# Side-chain swaps in a nanobody against ribosomal protein bS20

The target is small ribosomal subunit protein bS20.

Target sequence: MANHKSALKAARQSVLKRQRNRAARTRMRGQIKKLRQAVASGDNKLAVELLAPTISLLDRSAQSGTIHRNTAGRTKSRLTRHVNNMAAPTTSA

Starting nanobody, numbered sequentially along the chain: QVQLVESGGGLVQAGGTLKLSCAASGSVDRIYYMAWYRQAPGKQRELVASILDDGFIYYADSVKGRFTISKDNAENTLYLRMNSLKPEDTAVYYCKARLEEGGDGLAYWGQGTQVTVSS

This is the structural model for those sequences.
Amino acid sequence: MANHKSALKAARQSVLKRQRNRAARTRMRGQIKKLRQAVASGDNKLAVELLAPTISLLDRSAQSGTIHRNTAGRTKSRLTRHVNNMAAPTTSA
Amino acid sequence: QVQLVESGGGLVQAGGTLKLSCAASGSVDRIYYMAWYRQAPGKQRELVASILDDGFIYYADSVKGRFTISKDNAENTLYLRMNSLKPEDTAVYYCKARLEEGGDGLAYWGQGTQVTVSS
């Protein structure tokens, strides 16, 4: 079962897995940053457009183990509230 | 339930510097967004700079490179350092905060502080 070819394949697969995991975290963080930028700049339309894709990416990231499900849940809840606060109809004082 | 009090406005000559402060009190641990807005006579209130609770900062193009927003979390005070001031920066500057919970009614504003830049 274990031979030189199997050991070399396992080492290569381990390197590739680490690279994919790092890339997945970078993609997730980049998407969250885009949404936070829209919130901070007051770009209500963009923030609303980005919310669903960001939530979807967080769900997939939790499912794949890129982040813990509890972290994903807290992040989704906070981002959703932030966008809802800026997207809600404005009432003049 | 947040109170915001601005200070530090005044009269300054073009090219000068001012530092505005906004002291927050009340449910300050729930604040996730603070910002400076300004309103010149006859114009709409406009966003100048904002900061999120994770440190993410935005500047309007008209002030980028001249103004610096910062927050002292121990003092719960938002600052705006304004350098290279121009007469077109003349406005009432308002502090704004948004809290984690709620809809439209949870945005809080200060009373404003006047900044006047003379040529």

Nothing here is measured in the lab: all structures and effects are computed predictions.

Step 1. The swap is L52E, and the prediction is reduced binding. Leu52, in the binder's CDR2 loop, rests against target Arg36 and Ala40. With glutamate there, the nanobody has no reliable placement on the target. The site probably prefers a nonpolar side chain, despite the positive charge of the nearby arginine.

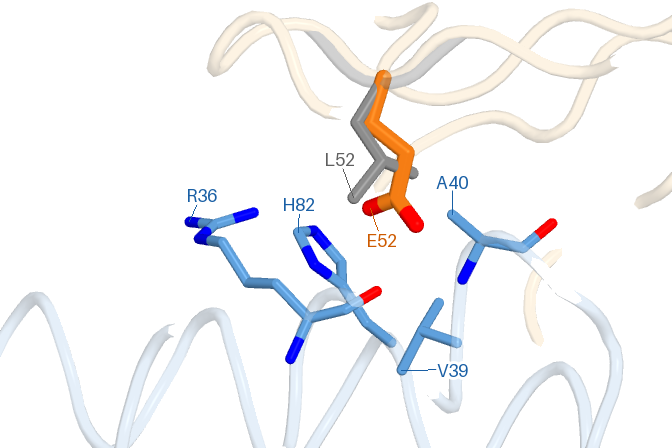
L52E overlaid on the earlier pose, with the old side chain gray, the new one orange, and target Arg36, Val39, Ala40 and His82 blue. The close-ups each come from a single predicted structure, whose polar contacts are dashed; the discussion ignores those that don't recur across predictions.

Step 2. Following L52D, the nanobody is predicted to bind more weakly than the starting design. The leucine that meets target Arg36 and Ala40 gives way to a short, charged side chain, and no clear binding mode emerges. A likely reason is that a carboxylate is costly to strip of water and replaces little nonpolar contact.

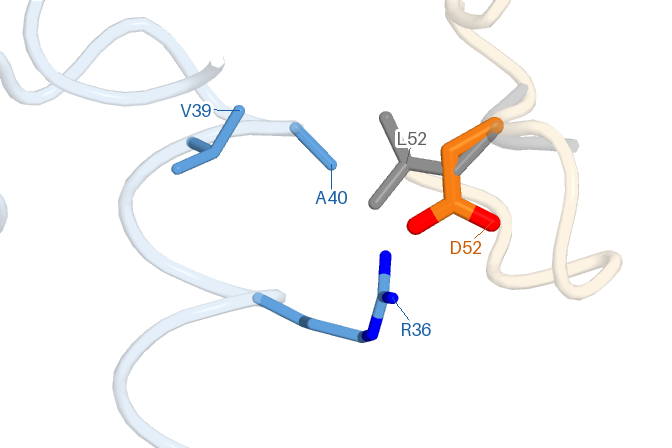
L52D overlaid on the earlier pose, beside target Arg36, Val39 and Ala40.

Step 3. Binding is evaluated for F56T, which greatly helps predicted binding. In CDR2, Phe56 lies against target Lys33, Gln37 and Ala40, whereas Thr56 meets Arg36 and Gln37. The smaller, more polar side chain may let the loop settle better against this largely polar stretch of helix. The variant becomes the best design so far.

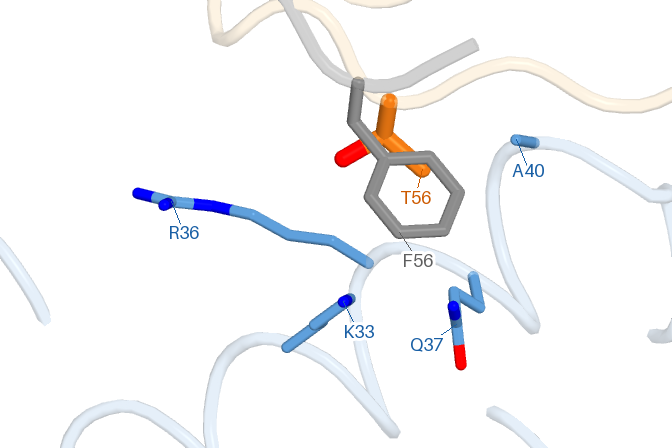
F56T with target Lys33, Arg36, Gln37 and Ala40.

Step 4. It would seem that L52A with Y108F leaves predicted affinity far lower. Beforehand, binder Leu52 contacts target Arg36 and Ala40, while Tyr108 in CDR3 only grazes target Ser92. The variant cannot be placed with confidence. Lost leucine bulk is the likelier cause, although neither swap is tested alone.

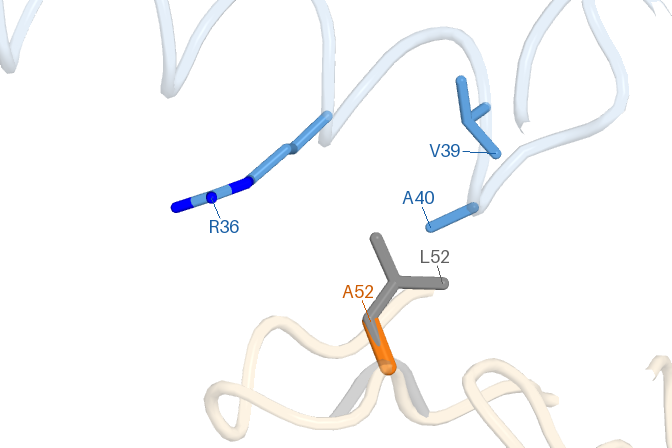
L52A overlaid on the earlier pose, near target Arg36, Val39 and Ala40.

Step 5. The swaps are Y32L and G105P, and the prediction is enhanced binding. In CDR1, Tyr32 leans on target His82 and hydrogen-bonds to Asn85, while Leu32 simply rests against Asn85. In CDR3, Pro105 reaches target Asn85 and Ala88, where glycine has no lasting contact. Binder Leu52 also gains target Val39 and His82, and binder Asp53 gains a hydrogen bond to His82, while binder Glu100 loses its bonds to Arg78 and His82. Leucine may make room for CDR2 and proline may stiffen CDR3, but their shares cannot be separated. Both are carried forward.

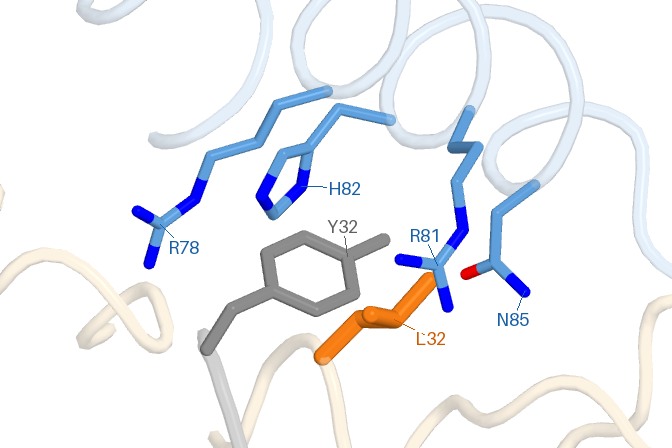
Y32L with target Arg78, Arg81, His82 and Asn85.

Step 6. Following L52Q and D53H, the nanobody is expected to bind far more weakly than the best design so far. There, Leu52 touches target Val39, Ala40 and His82, and Asp53 forms a salt bridge with target Arg78 and a hydrogen bond with His82. The variant has no dependable pose. Making position 52 polar and removing the neighbouring charge could both contribute.

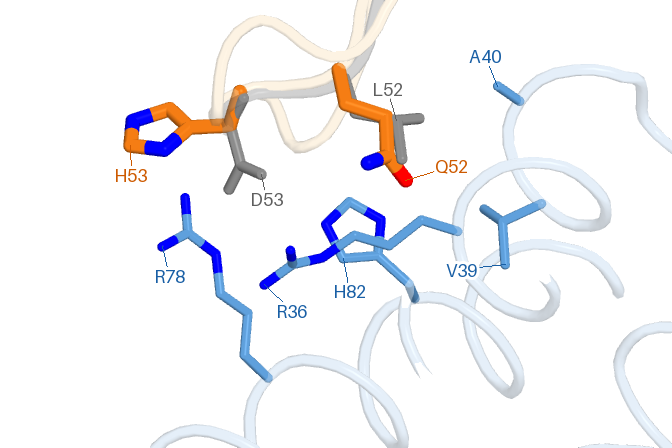
L52Q and D53H overlaid on the earlier pose, with target Arg36, Val39, Ala40, Arg78 and His82.

Step 7. Binding is evaluated for R98L, which badly hurts modelled binding. Arg98 in CDR3 lies along target Asn85 and Met86, and with leucine the arrangement of the complex becomes uncertain. Nonpolar bulk apparently cannot stand in for arginine's reach and polar tip.

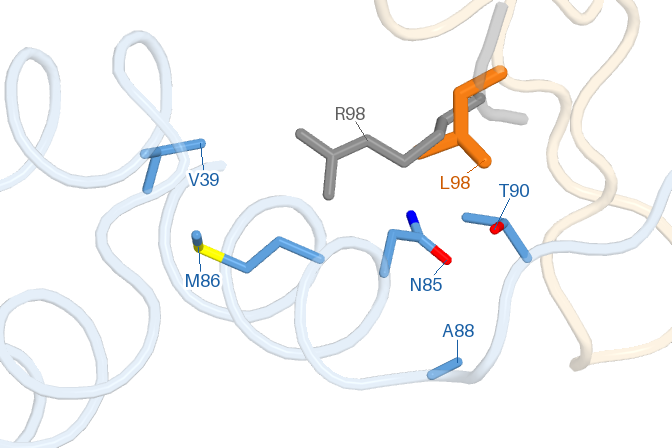
R98L with target Val39, Asn85, Met86, Ala88 and Thr90.

Step 8. It would seem that Y33R with D104R leaves predicted affinity higher. In CDR1, Tyr33 rests on target Ala40, whereas Arg33 hydrogen-bonds to that residue's backbone. Binder position 104 has no stable target contact before or after. Binder Arg98 gains a hydrogen bond to the backbone of target Ala88, and binder Asp53 loses its salt bridge to Arg78. The new backbone bonds may explain the gain, though an indirect effect of Arg104 is also possible. Both swaps join the best design so far.

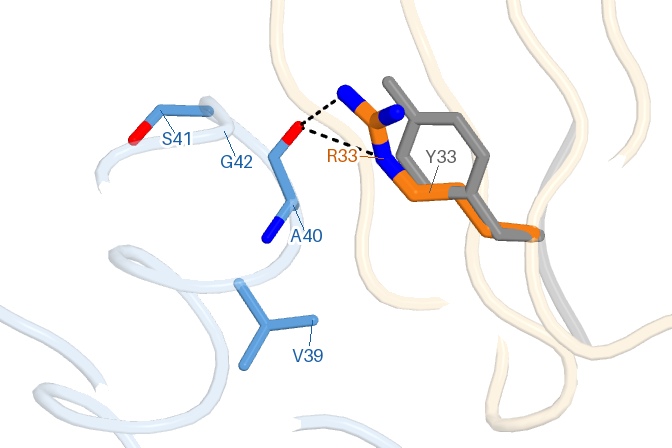
Y33R with target Val39, Ala40, Ser41 and Gly42.

Step 9. The swap is L106R, and the prediction is essentially unchanged binding. Leu106 in CDR3 only brushes target Asn85, Ala88 and Pro89, and Arg106 touches Thr90 and Thr91 just as lightly. Binder Trp109 loses its contact with Thr90. Position 106 appears peripheral, and leucine stays.

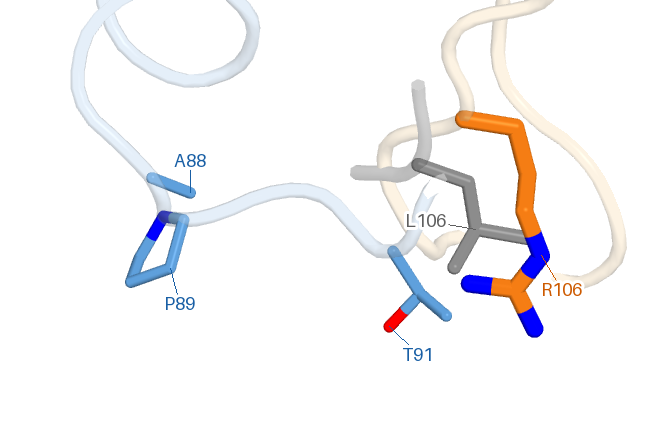
L106R with target Ala88, Pro89 and Thr91.

Step 10. Following R98I, the nanobody is predicted to bind far more weakly. Binder Arg98 now lies against target Asn85, Met86 and Ala88, hydrogen-bonding to all three backbones and to the Asn85 side chain. Ile98 keeps only packing against Asn85. Binder Leu99 also loses its backbone hydrogen bond to Asn85, while binder Leu106 gains contact with Thr91. Like leucine, isoleucine has no side-chain hydrogen-bond donor, which probably accounts for the loss.

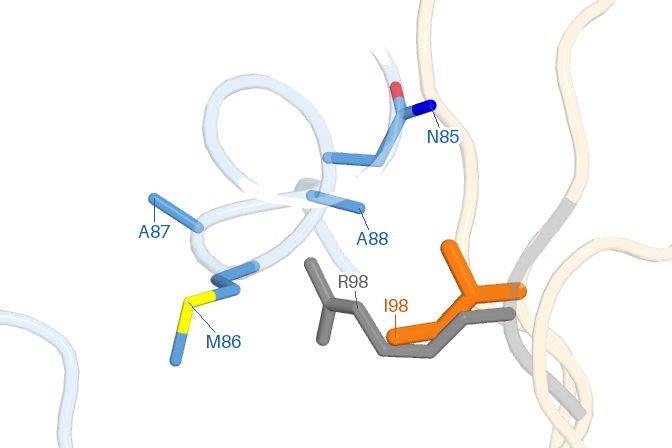
R98I with target Asn85, Met86, Ala87 and Ala88.

Step 11. Binding is evaluated for S50Y with A107S, a pair that severely hurts predicted binding. Ser50 in CDR2 hydrogen-bonds to the backbone of target Ala40, and Ala107 in CDR3 pairs backbone to backbone with target Pro89 and Thr91. The variant finds no convincing position on the target. Tyrosine may be too large for the serine's space, but a disturbance of the CDR3 pairing cannot be excluded.

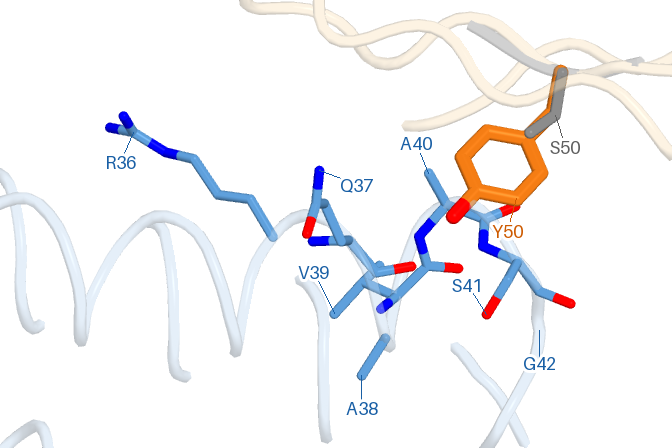
S50Y overlaid on the earlier pose, with target residues Arg36 through Gly42.

Step 12. It would seem that L32Y with R98D leaves computed affinity far lower. Binder Asp98 holds no lasting contact in place of arginine's network with target Asn85, Met86 and Ala88. Given steps 7 and 10, this is probably the main cost. The restored Tyr32 touches target His82 as well as Asn85, while binder Leu52 and Asp53 lose His82 and regain Arg36 and Arg78, respectively. This partly reverses step 5 and suggests that tyrosine competes with CDR2 for His82.

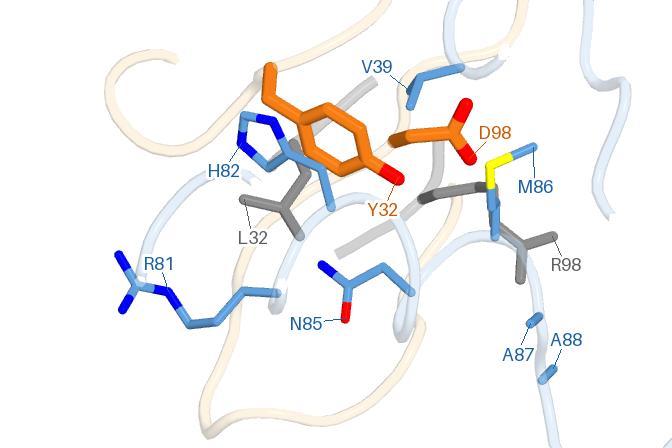
R98D and L32Y with target Val39, Arg81, His82 and Asn85 through Ala88.

Step 13. The swaps are L52N and R98K, and the prediction is sharply reduced binding. They alter both the leucine against target Val39, Ala40 and His82 and the arginine bonded to Asn85, Met86 and Ala88, and no trustworthy pose remains. Lysine keeps the charge but lacks arginine's broad hydrogen-bonding tip. Its effect is unresolved, however, because the polar Asn52 could explain the loss by itself.

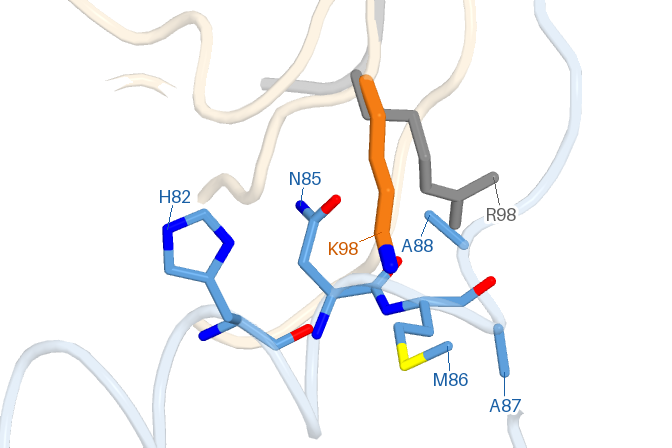
R98K overlaid on the earlier pose, with target His82 and Asn85 through Ala88.

Step 14. Following L32D and D53Y, the nanobody is expected to bind far more weakly. Binder Leu32 contacts target Asn85 and binder Asp53 hydrogen-bonds to His82, but the variant's placement is too uncertain to assign new contacts. A partly buried charge at 32 or a bulky ring at 53 could be responsible.

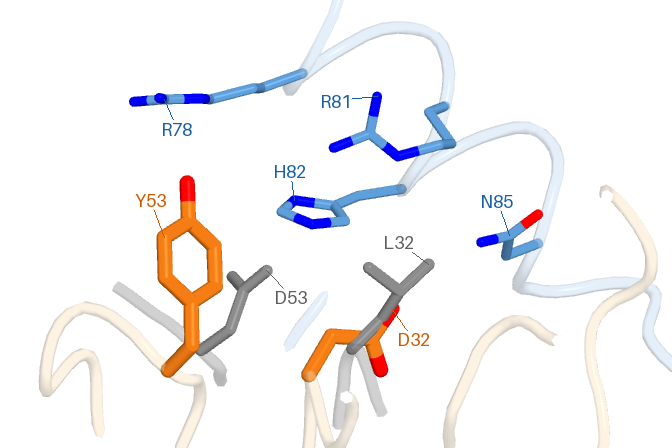
L32D and D53Y with target Arg78, Arg81, His82 and Asn85.

Step 15. Binding is evaluated for E100Y, which neither clearly helps nor hurts predicted binding. Glu100 in CDR3 forms a salt bridge with target Arg81. Tyr100 instead lies against Arg81 and Asn85 and hydrogen-bonds to their backbones, while binder Arg98 and Trp109 lose packing against Met86 and Thr90, respectively. Gains and losses appear to cancel, and glutamate stays.

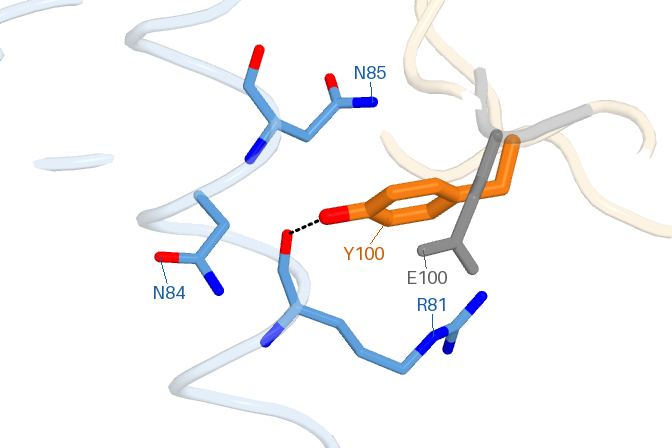
E100Y with target Arg81, Asn84 and Asn85.

Step 16. It would seem that L32W with Y58L leaves modelled affinity lower. Binder Trp32 spreads over target Arg81, His82 and Asn85, where leucine meets only Asn85. In CDR2, Leu58 keeps the tyrosine's partners, target Ala40 and Ser41. The contacts do not explain the decline, and neither swap can be singled out.

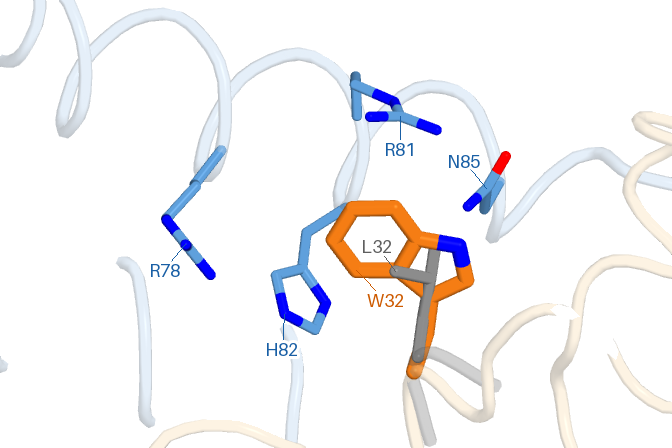
L32W with target Arg78, Arg81, His82 and Asn85.

Step 17. The swaps are L32S and D53N, and the prediction is greatly reduced binding. Binder Asn53 preserves the hydrogen bond to target His82, but Ser32 gives up leucine's packing and only skims His82 and Asn85. Binder Arg98 loses hydrogen bonds to the Asn85 side chain and the Ala88 backbone, and binder Leu99 loses its bond to Asn85. Leu32 may therefore support the CDR3 network, although the lost charge at 53 could also matter.

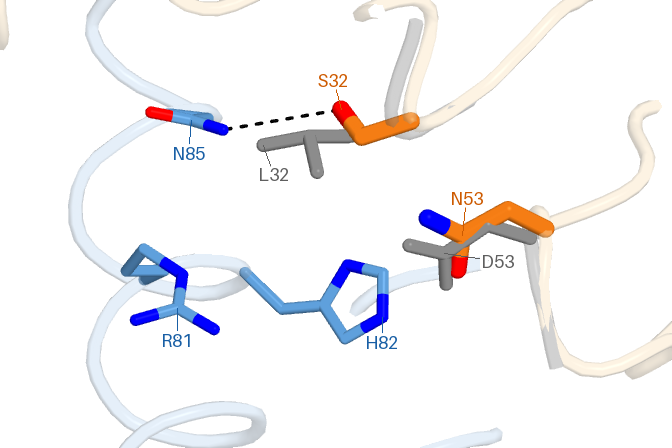
L32S and D53N with target Arg81, His82 and Asn85.

The best design overall comes from step 8 and carries Y32L, Y33R, F56T, D104R and G105P. Its interface is modelled with confidence, and its predicted binding is far better than that of the starting design.

Final sequence: QVQLVESGGGLVQAGGTLKLSCAASGSVDRILRMAWYRQAPGKQRELVASILDDGTIYYADSVKGRFTISKDNAENTLYLRMNSLKPEDTAVYYCKARLEEGGRPLAYWGQGTQVTVSS

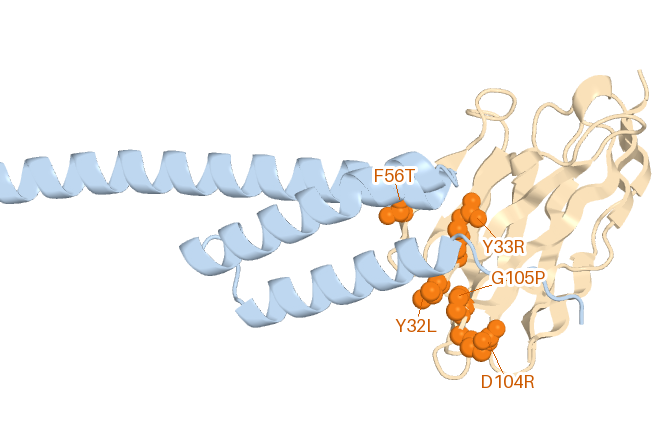
The final complex, with the target pale blue, the binder pale orange and the side chains that differ from the start as orange spheres.

The predictions favor a binder that holds both the target helix around Ala40 and the segment from Arg81 to Thr91. The clearest requirements are at binder positions 98 and 52: an arginine that hydrogen-bonds to the target backbone where the helix ends, and a nonpolar leucine that spans target Val39, Ala40 and His82. At position 56, the small threonine is strongly preferred to phenylalanine.

With less certainty, because the evidence comes from paired swaps, the predictions favor binder Ser50 and Arg33 bonding to the Ala40 backbone, Asp53 bonding to His82, Leu32 and Pro105 against Asn85, and Ala107 pairing with the target's tail. Binder positions 100 and 106 each tolerate the one alternative tried.

The changes to avoid are acidic residues at 52 and aliphatic ones at 98. Probably also unfavorable are small or polar residues at 52 or 32, an acid at 98 and a large ring at 50. Extra contacts alone, as with Tyr100 or Trp32, do not ensure stronger predicted binding.